# Refining a nanobody against a YCII-related domain-containing protein

The target was a YCII-related domain-containing protein.

Target sequence: MKFMLSTNGSQQDYDGMGGKAGGEPAWTAGEFSAMVEFMTRFNKSLEESGELVETRGLAGPVHTRRVSGLKDGVPVVTDGPYAETQEVLAGYWVVECDGIDRATEIAAELCRCPGPAHVAEKGYIDVRPIQEAAGDML

Starting nanobody, numbered sequentially along the chain: EVQLVESGGGLVQPGGSLTLSCAASGSYVVENGVAWYRQAPGKKRELVAGIHARSWPMYMDSVKGRFTISRDNAKNSVYLQMNSLRAEDTAVYYCAAYPEPRAGWWYWGQGTLVTVSS

This is the structural model for those sequences.
Amino acid sequence: MKFMLSTNGSQQDYDGMGGKAGGEPAWTAGEFSAMVEFMTRFNKSLEESGELVETRGLAGPVHTRRVSGLKDGVPVVTDGPYAETQEVLAGYWVVECDGIDRATEIAAELCRCPGPAHVAEKGYIDVRPIQEAAGDML
Amino acid sequence: EVQLVESGGGLVQPGGSLTLSCAASGSYVVENGVAWYRQAPGKKRELVAGIHARSWPMYMDSVKGRFTISRDNAKNSVYLQMNSLRAEDTAVYYCAAYPEPRAGWWYWGQGTLVTVSS
């Protein structure tokens, strides 16, 4: 079965990894490096177990367009970054494994990713089954 | 596909300067996130400097004040200006790219050798 594990982030989350004008960096270089090392090992472990189908990181809200339907046949489009705390999809993994319990274990391991405490406390990972219409058999 | 090509490495005396360049191609836009890493023989690859999204650059402590990372979005390129070079700066320097460092794979260049020796 396939599952999508997804993370979300706001413009505040994207900008907070480095420093801002007139302020201290939100992440130290050591914290950033530890996160990168963890993510590399996490992705490689899933690849080696054969469970990783794909993974992508996505650009933040400042690079986002939202289409909110049509008005008189014309698309209603809003550019990011939206509200500073409003989240968009930040990244995802598609995994193939025995079931949702295994997908949940994979997501739990991803929660071990090091970083500042305030980031860890707000983080979450959605585990969503992917419907396999062509793979359904009687 | 994304490719990163470093250039500007070479042999330099202590106290000298070098400018490293990294050109990104394919679908990657350096505005999202770029970093310079280095690896000395027998050591782990380590972050030297990075620019992520719209934040200030970050630097490892040993290079702060001597190295400057910058990017040119129009040329889709990133630079590392290295001044007051020391023997311990000798390493292979890698350009890295990441739209979101907490998801997906990072993109890495082939590396450029910097040797600081008298």
């Amino acid at each position: 079965m396939k599952f999508m594990l997804s993370t979300n982030g706001s413009q505040q989350d994207y900008d907070g990894m480095g420093g801002k004008a007139g302020g201290e960096p939100a992440w130290t270089a050591g914290e950033f490096s530890a996160m990168v090392e963890f993510m590399t090992r996490f992705n490689k472990s899933l690849e080696e177990s054969g469970e990783l189908v794909e993974t992508r990181g996505l650009a933040g809200p400042v690079h986002t367009r939202r289409v909110s339907g049509l008005k008189d046949g014309v698309p209603v489009v809003t550019d990011g970054p939206y509200a500073e705390t409003q989240e968009v999809l930040a990244g995802y993994w598609v995994v193939e494994c025995d079931g949702i319990d295994r997908a949940t274990e994979i997501a739990a391991e991803l929660c071990r990713c090091p970083g500042p405490a305030h980031v860890a406390e707000k983080g979450y990972i959605d585990v969503r089954p992917i419907q396999e219409a062509a793979g359904d058999m009687l | 596909e994304v490719q990163l090509v470093e250039s500007g490495g070479g042999l330099v005396q202590p106290g000298g300067s070098l400018t490293l360049s990294c050109a990104a191609s394919g679908s990657y836009v350096v505005e999202n996130g770029v970093a310079w890493y280095r690896q000395a023989p027998g050591k782990k690859r380590e972050l030297v400097a990075g620019i992520h999204a719209r934040s200030w650059p970050m630097y490892m402590d040993s290079v702060k004040g001597r190295f400057t990372i910058s990017r040119d979005n129009a040329k889709n390129s990133v630079y590392l200006q290295m001044n007051s070079l020391r023997a311990e700066d000798t390493a292979v320097y890698y350009c890295a790219a990441y739209p979101e460092p907490r998801a997906g794979w990072w993109y890495w260049g082939q590396g450029t050798l910097v040797t600081v020796s008298s």

All structures and effects came from computational predictions of the interface, not from measurements.

## Variant 1

Phenylalanine in place of the binder's His52, proline in place of Glu100 and leucine in place of Pro101 were together predicted to be helpful. In CDR2, Phe52 kept histidine's contact with target Met17 and added Phe32, a plausible aromatic partner. In CDR3, position 100 moved from target Gly57 and Ala90 to Tyr14, while Leu101 lay against target Asp13, Tyr14, Met17 and Ala90. This variant replaced the starting design as the reference.

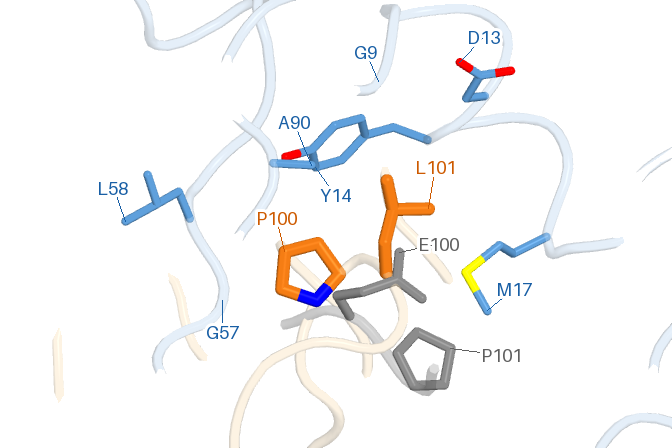
Leu101 and Pro100 (orange) near target Tyr14, Met17 and Ala90 (blue), with the old side chains (gray) overlaid on the new pose. Here and below, any dashes link polar atoms that lie close in one sampled model; a bond that most other predictions lack is treated as absent in the text.

## Variant 2

With arginine in place of Pro99 and isoleucine in place of Leu101, both in CDR3, predicted affinity fell sharply. Arg99 reached target Tyr14, but Ile101 lacked leucine's contact with target Met17. The binder shifted, and its Arg54 lost a backbone hydrogen bond to target Asp15. Neither swap was kept.

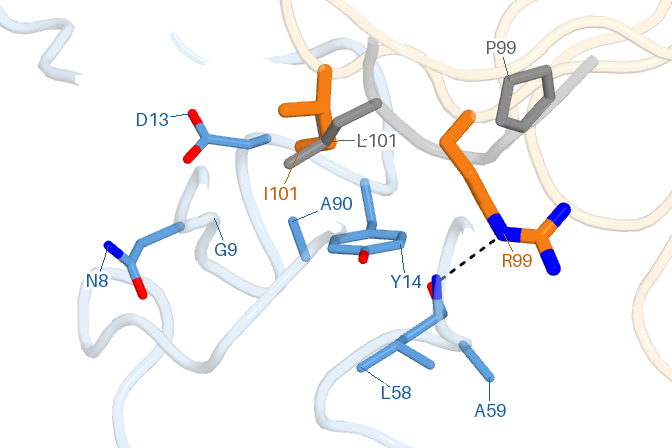
Ile101 and Arg99 near target Asp13, Tyr14 and Ala90.

## Variant 3

Asparagine in place of Arg54 and glycine in place of Trp56 left predicted binding essentially unchanged. CDR2 gave up its salt bridge to target Asp15 and the tryptophan's contacts along Gly19 to Ala21. Hydrogen bonds from Asn54 to target Asp15 and Gly22, and from Gly56 to target Gly23, may have compensated. The reference stood.

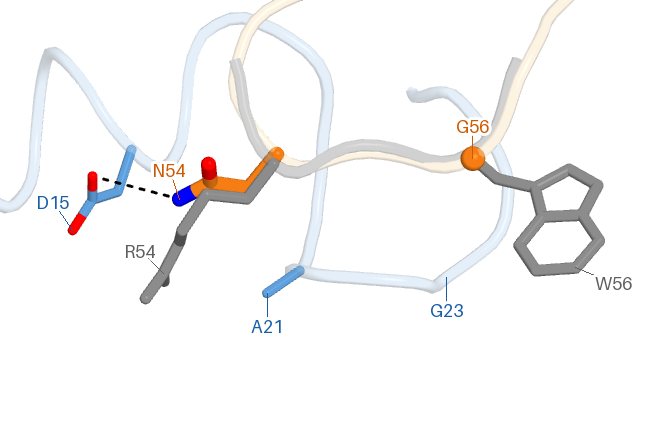
Asn54 and Gly56 near target Asp15, Ala21 and Gly23, with the old binder overlaid.

## Variant 4

Threonine in place of Trp56 and leucine in place of Ala103 were computed to be unfavorable. Thr56 met target Gly23 instead of Gly19 to Ala21. In CDR3, Leu103 preserved the backbone bond to target Gly57 and added Thr7 and Ala90, but lost Tyr92. Its wider reach brought no net benefit in this pairing, which was dropped.

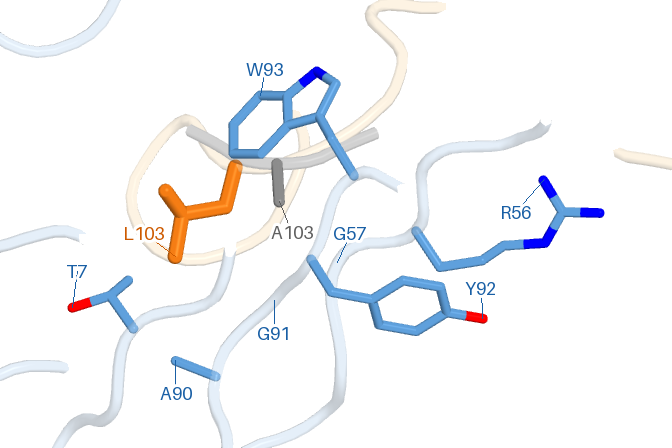
Leucine in place of Ala103 near target Thr7, Gly57 and Trp93.

## Variant 5

Predicted affinity rose with threonine in place of Gly33, asparagine in place of Arg54 and glycine in place of Leu101. Thr33 gave CDR1 a new contact with target Phe32. Asn54 exchanged the salt bridge to target Asp15 for hydrogen bonds to the backbone of Gly18 and Gly19. Gly101 surrendered most of leucine's packing, though its flexibility may have helped CDR3 settle. All three swaps entered the reference.

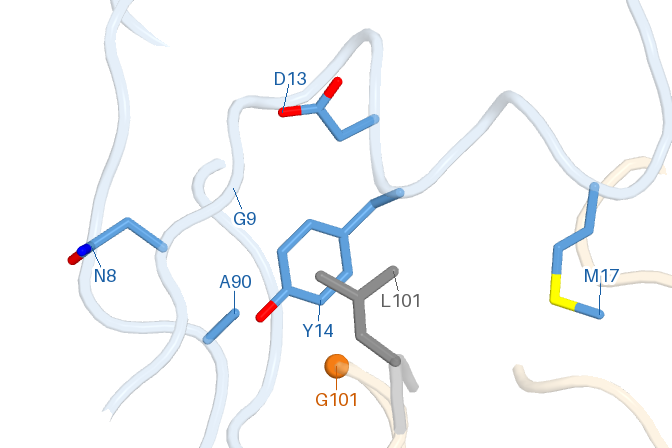
Glycine in place of Leu101 near target Asp13, Tyr14, Met17 and Ala90.

## Variant 6

Arginine in place of Ala35 and methionine in place of Pro100 were predicted to be very harmful. Where alanine had only grazed target Phe32, Arg35 pressed against it and hydrogen-bonded to Ser33. Met100 turned to target Tyr14 and Met17, abandoning proline's backbone bond to Leu58 and its packing against Leu58 and Ala59. Proline's rigid ring may have positioned the loop for that bond. Both swaps were discarded.

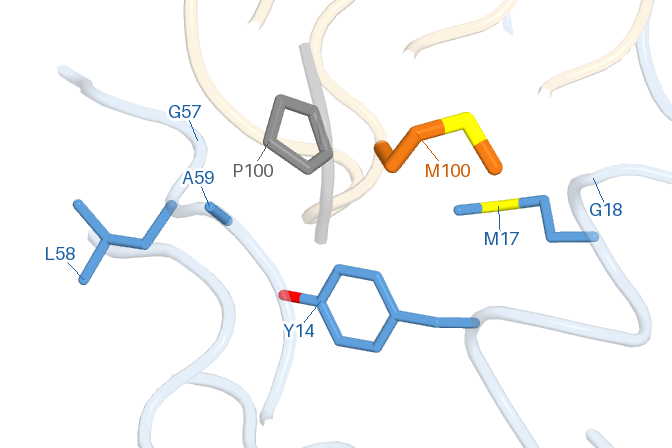
Methionine in place of Pro100 near target Tyr14, Met17 and Leu58.

## Variant 7

Threonine in place of Ala103 and histidine in place of Trp105 reduced predicted binding. Thr103 stayed against target Gly91 and Trp93. However, tryptophan had covered target Asn43, Lys44, Glu47 and Leu52, whereas the smaller histidine met only Thr55. Backbone bonds from CDR3 to target Leu58 and Thr55 also disappeared, and the reference was retained.

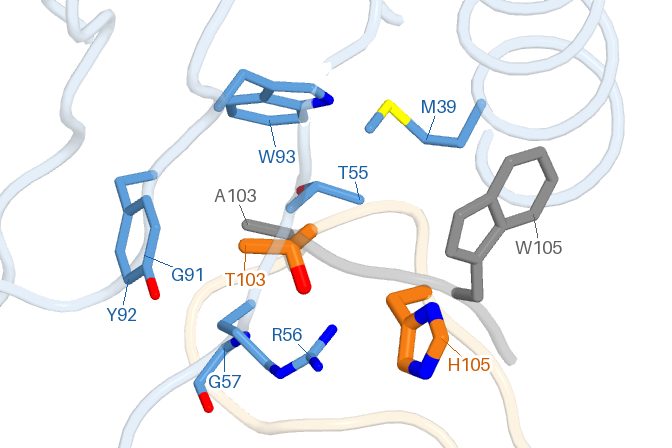
Thr103 and His105 near target Thr55, Gly57 and Trp93.

## Variant 8

This variant carried aspartate in place of Ala35, leucine in place of Phe52 and histidine in place of Tyr59. Predicted affinity fell steeply, and the binder docked differently. Position 52 left target Met17, Gly18, Trp27 and Phe32 for His63, which also hydrogen-bonded to the new aspartate. Binder His59 found no lasting partner. No swap was carried forward.

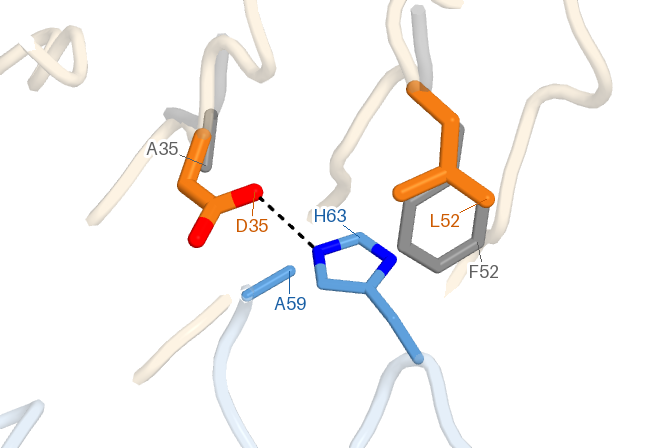
Leu52 and Asp35 near target Ala59 and His63, with the old binder overlaid.

## Variant 9

Phenylalanine in place of Tyr98, arginine in place of Gly101 and serine in place of Gly104 were computed to be unfavorable. Phe98 added target Val36, and Arg101 stretched to target Cys113, Val119 and Lys122. Yet the binder shifted, and position 104 traded its backbone bonds to target Asn43 and Thr55 for bonds to Arg56 and Gly57. The new contacts apparently did not repay the disruption, so the reference remained.

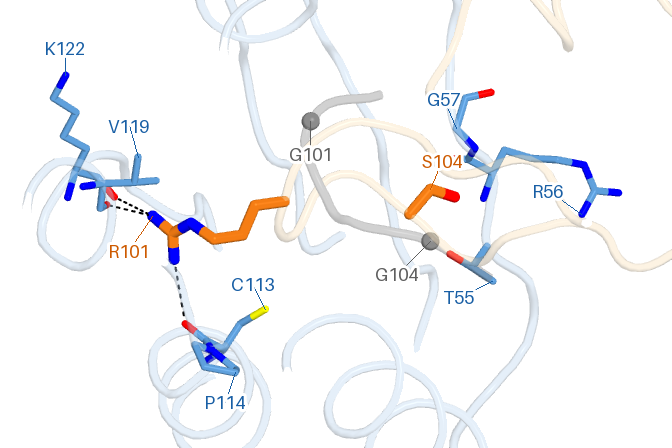
Arg101 and Ser104 near target Arg56, Cys113 and Val119, with the old binder overlaid.

## Variant 10

Glutamate in place of Ala35 and glycine in place of Pro99 greatly reduced predicted binding and were not kept. Ala35 had sat at the edge of target Phe32, while Pro99 had made no consistent contact. A charge beside that nonpolar ring or a looser CDR3 could have been costly, but the complex was too uncertain to supply an explanation.

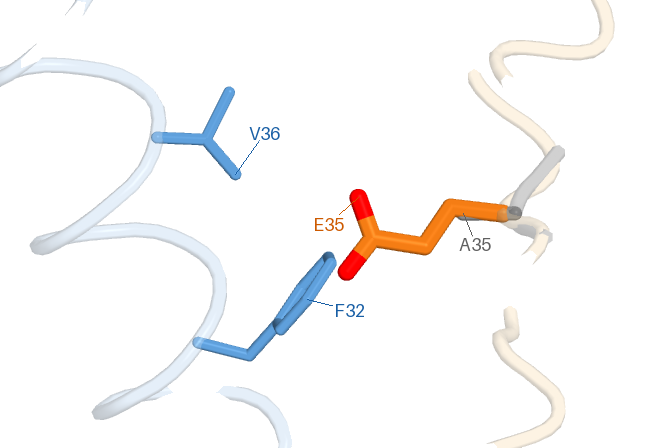
Glutamate in place of Ala35, superimposed on the reference pose near target Phe32 and Val36.

## Variant 11

Leucine in place of Phe52, valine in place of Tyr98 and phenylalanine in place of Trp105 were predicted to be strongly harmful. Leu52 lost target Trp27 and Phe32, Val98 still touched Phe32, and Phe105 exchanged target Lys44 for Thr55. Each side chain had shrunk, possibly loosening the fit, and none was adopted.

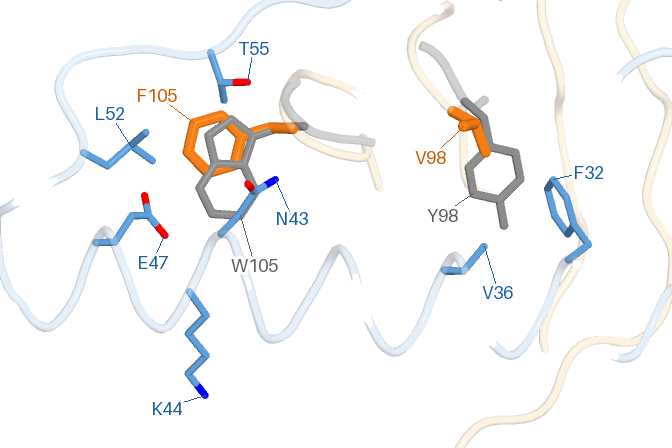
Phe105 and Val98 near target Phe32, Asn43 and Glu47.

## Variant 12

With proline in place of Tyr28 and tyrosine in place of both Thr33 and Trp105, predicted affinity fell far below that of the reference. In CDR1, Pro28 lost the contact with target His63, and Tyr33 found no partner beyond target Phe32. Tyr105 hydrogen-bonded to target Glu47 but no longer covered Lys44 or Leu52. CDR2 also lost contacts, and the variant was set aside.

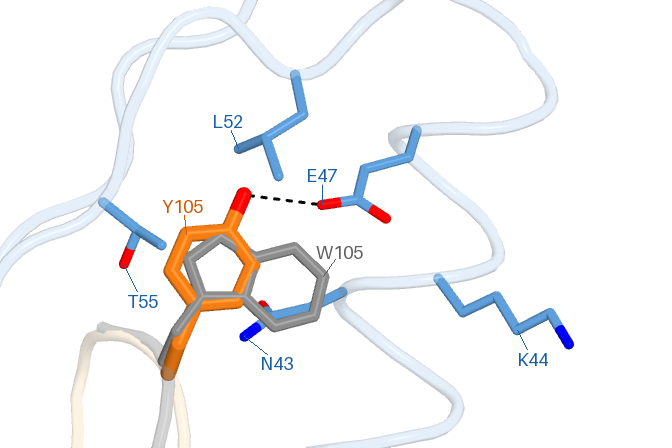
Tyrosine in place of Trp105 near target Asn43, Glu47 and Thr55.

## Variant 13

Histidine in place of Glu31, valine in place of Tyr59 and tyrosine in place of Gly104 were computed to be highly unfavorable. Glu31 had hydrogen-bonded to target His63, Tyr59 had brushed target Ala29, and Gly104 had held its backbone against target Asn43 and Thr55. A ring at 104 might have obstructed that approach, although the variant could not be placed reliably. The reference stood.

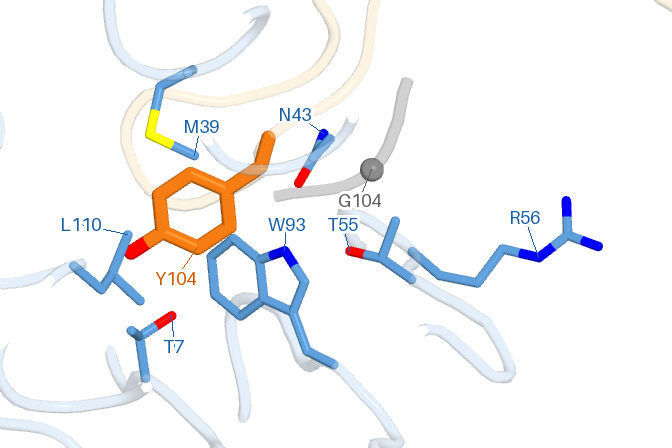
Tyrosine in place of Gly104, superimposed on the reference pose near target Met39, Asn43 and Thr55.

## Variant 14

Methionine in place of Tyr98 and glycine in place of Arg102 improved predicted binding. Position 98 moved from target Phe32 to Met17 and Met35, reasonable neighbors for a flexible, nonpolar side chain. Arg102 had only skimmed a hydrophobic target patch including Trp27, Met39 and Trp93, so glycine may have removed a poorly accommodated charge. This variant became the reference.

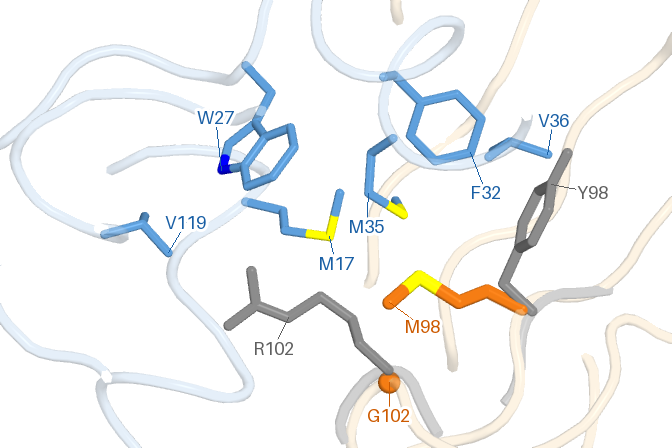
Met98 and Gly102 near target Met17, Trp27, Phe32 and Met35.

## Variant 15

Valine in place of Phe52, with isoleucine in place of both Pro100 and Gly104, was predicted to be very harmful. Val52 lost target Met17, and the isoleucines lacked their predecessors' backbone bonds to target Leu58, Asn43 and Thr55. The binder shifted, and its Asn54 let go of target Gly18 and Gly19. These swaps were dropped.

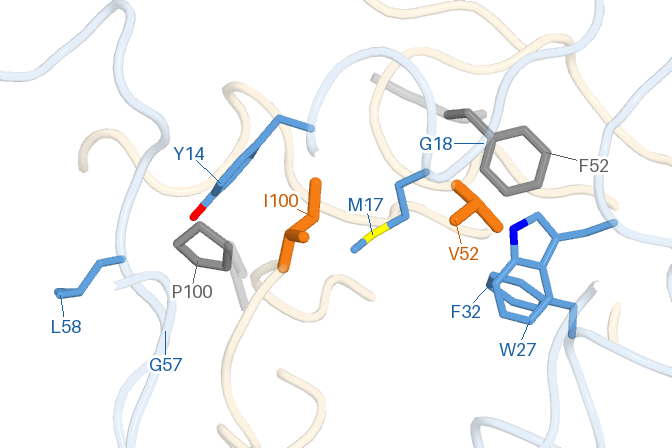
Val52 and Ile100 near target Met17, Trp27, Phe32 and Leu58.

## The resulting design

Variant 14 was the best overall, with predicted binding far better than at the start. It carried Thr33, Phe52, Asn54, Met98, Pro100, Gly101 and Gly102.

Final sequence: EVQLVESGGGLVQPGGSLTLSCAASGSYVVENTVAWYRQAPGKKRELVAGIFANSWPMYMDSVKGRFTISRDNAKNSVYLQMNSLRAEDTAVYYCAAMPPGGAGWWYWGQGTLVTVSS

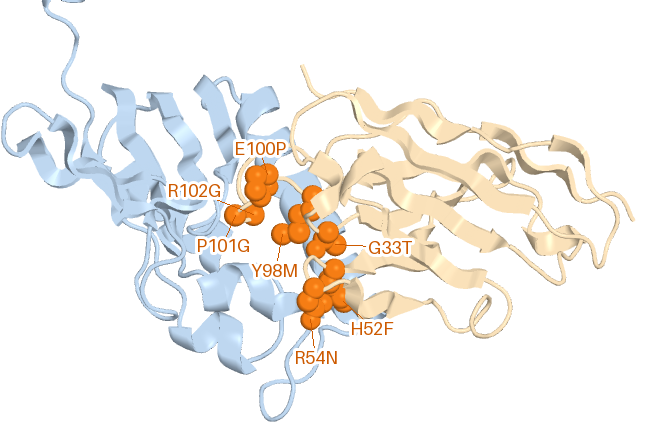
The final complex, with the target pale blue, the binder pale orange and side chains that differ from the start as orange spheres.

Because swaps always came in groups, preferences at single positions remained inferences. The predictions favored nonpolar coverage of target Met17, Trp27, Phe32 and Met35, provided by the binder's aromatic Phe52 and Trp106 and flexible Met98, with Thr33, Leu47 and Met58 alongside. Polar Asn54 and Glu31 supplied hydrogen bonds to the target's Gly18–Gly19 backbone and His63, respectively.

In CDR3, they favored compact residues from 100 to 104, with Pro100, Ala103 and Gly104 bonding through their backbones to the target strand from Thr55 to Leu58. The broad ring of Trp105 then rested on the target helix at Asn43 and Glu47. The changes to avoid, by these predictions, were a charge at binder position 35, an aliphatic residue at 52, replacement of Pro100, larger side chains at 103 or 104, and a smaller ring at 105.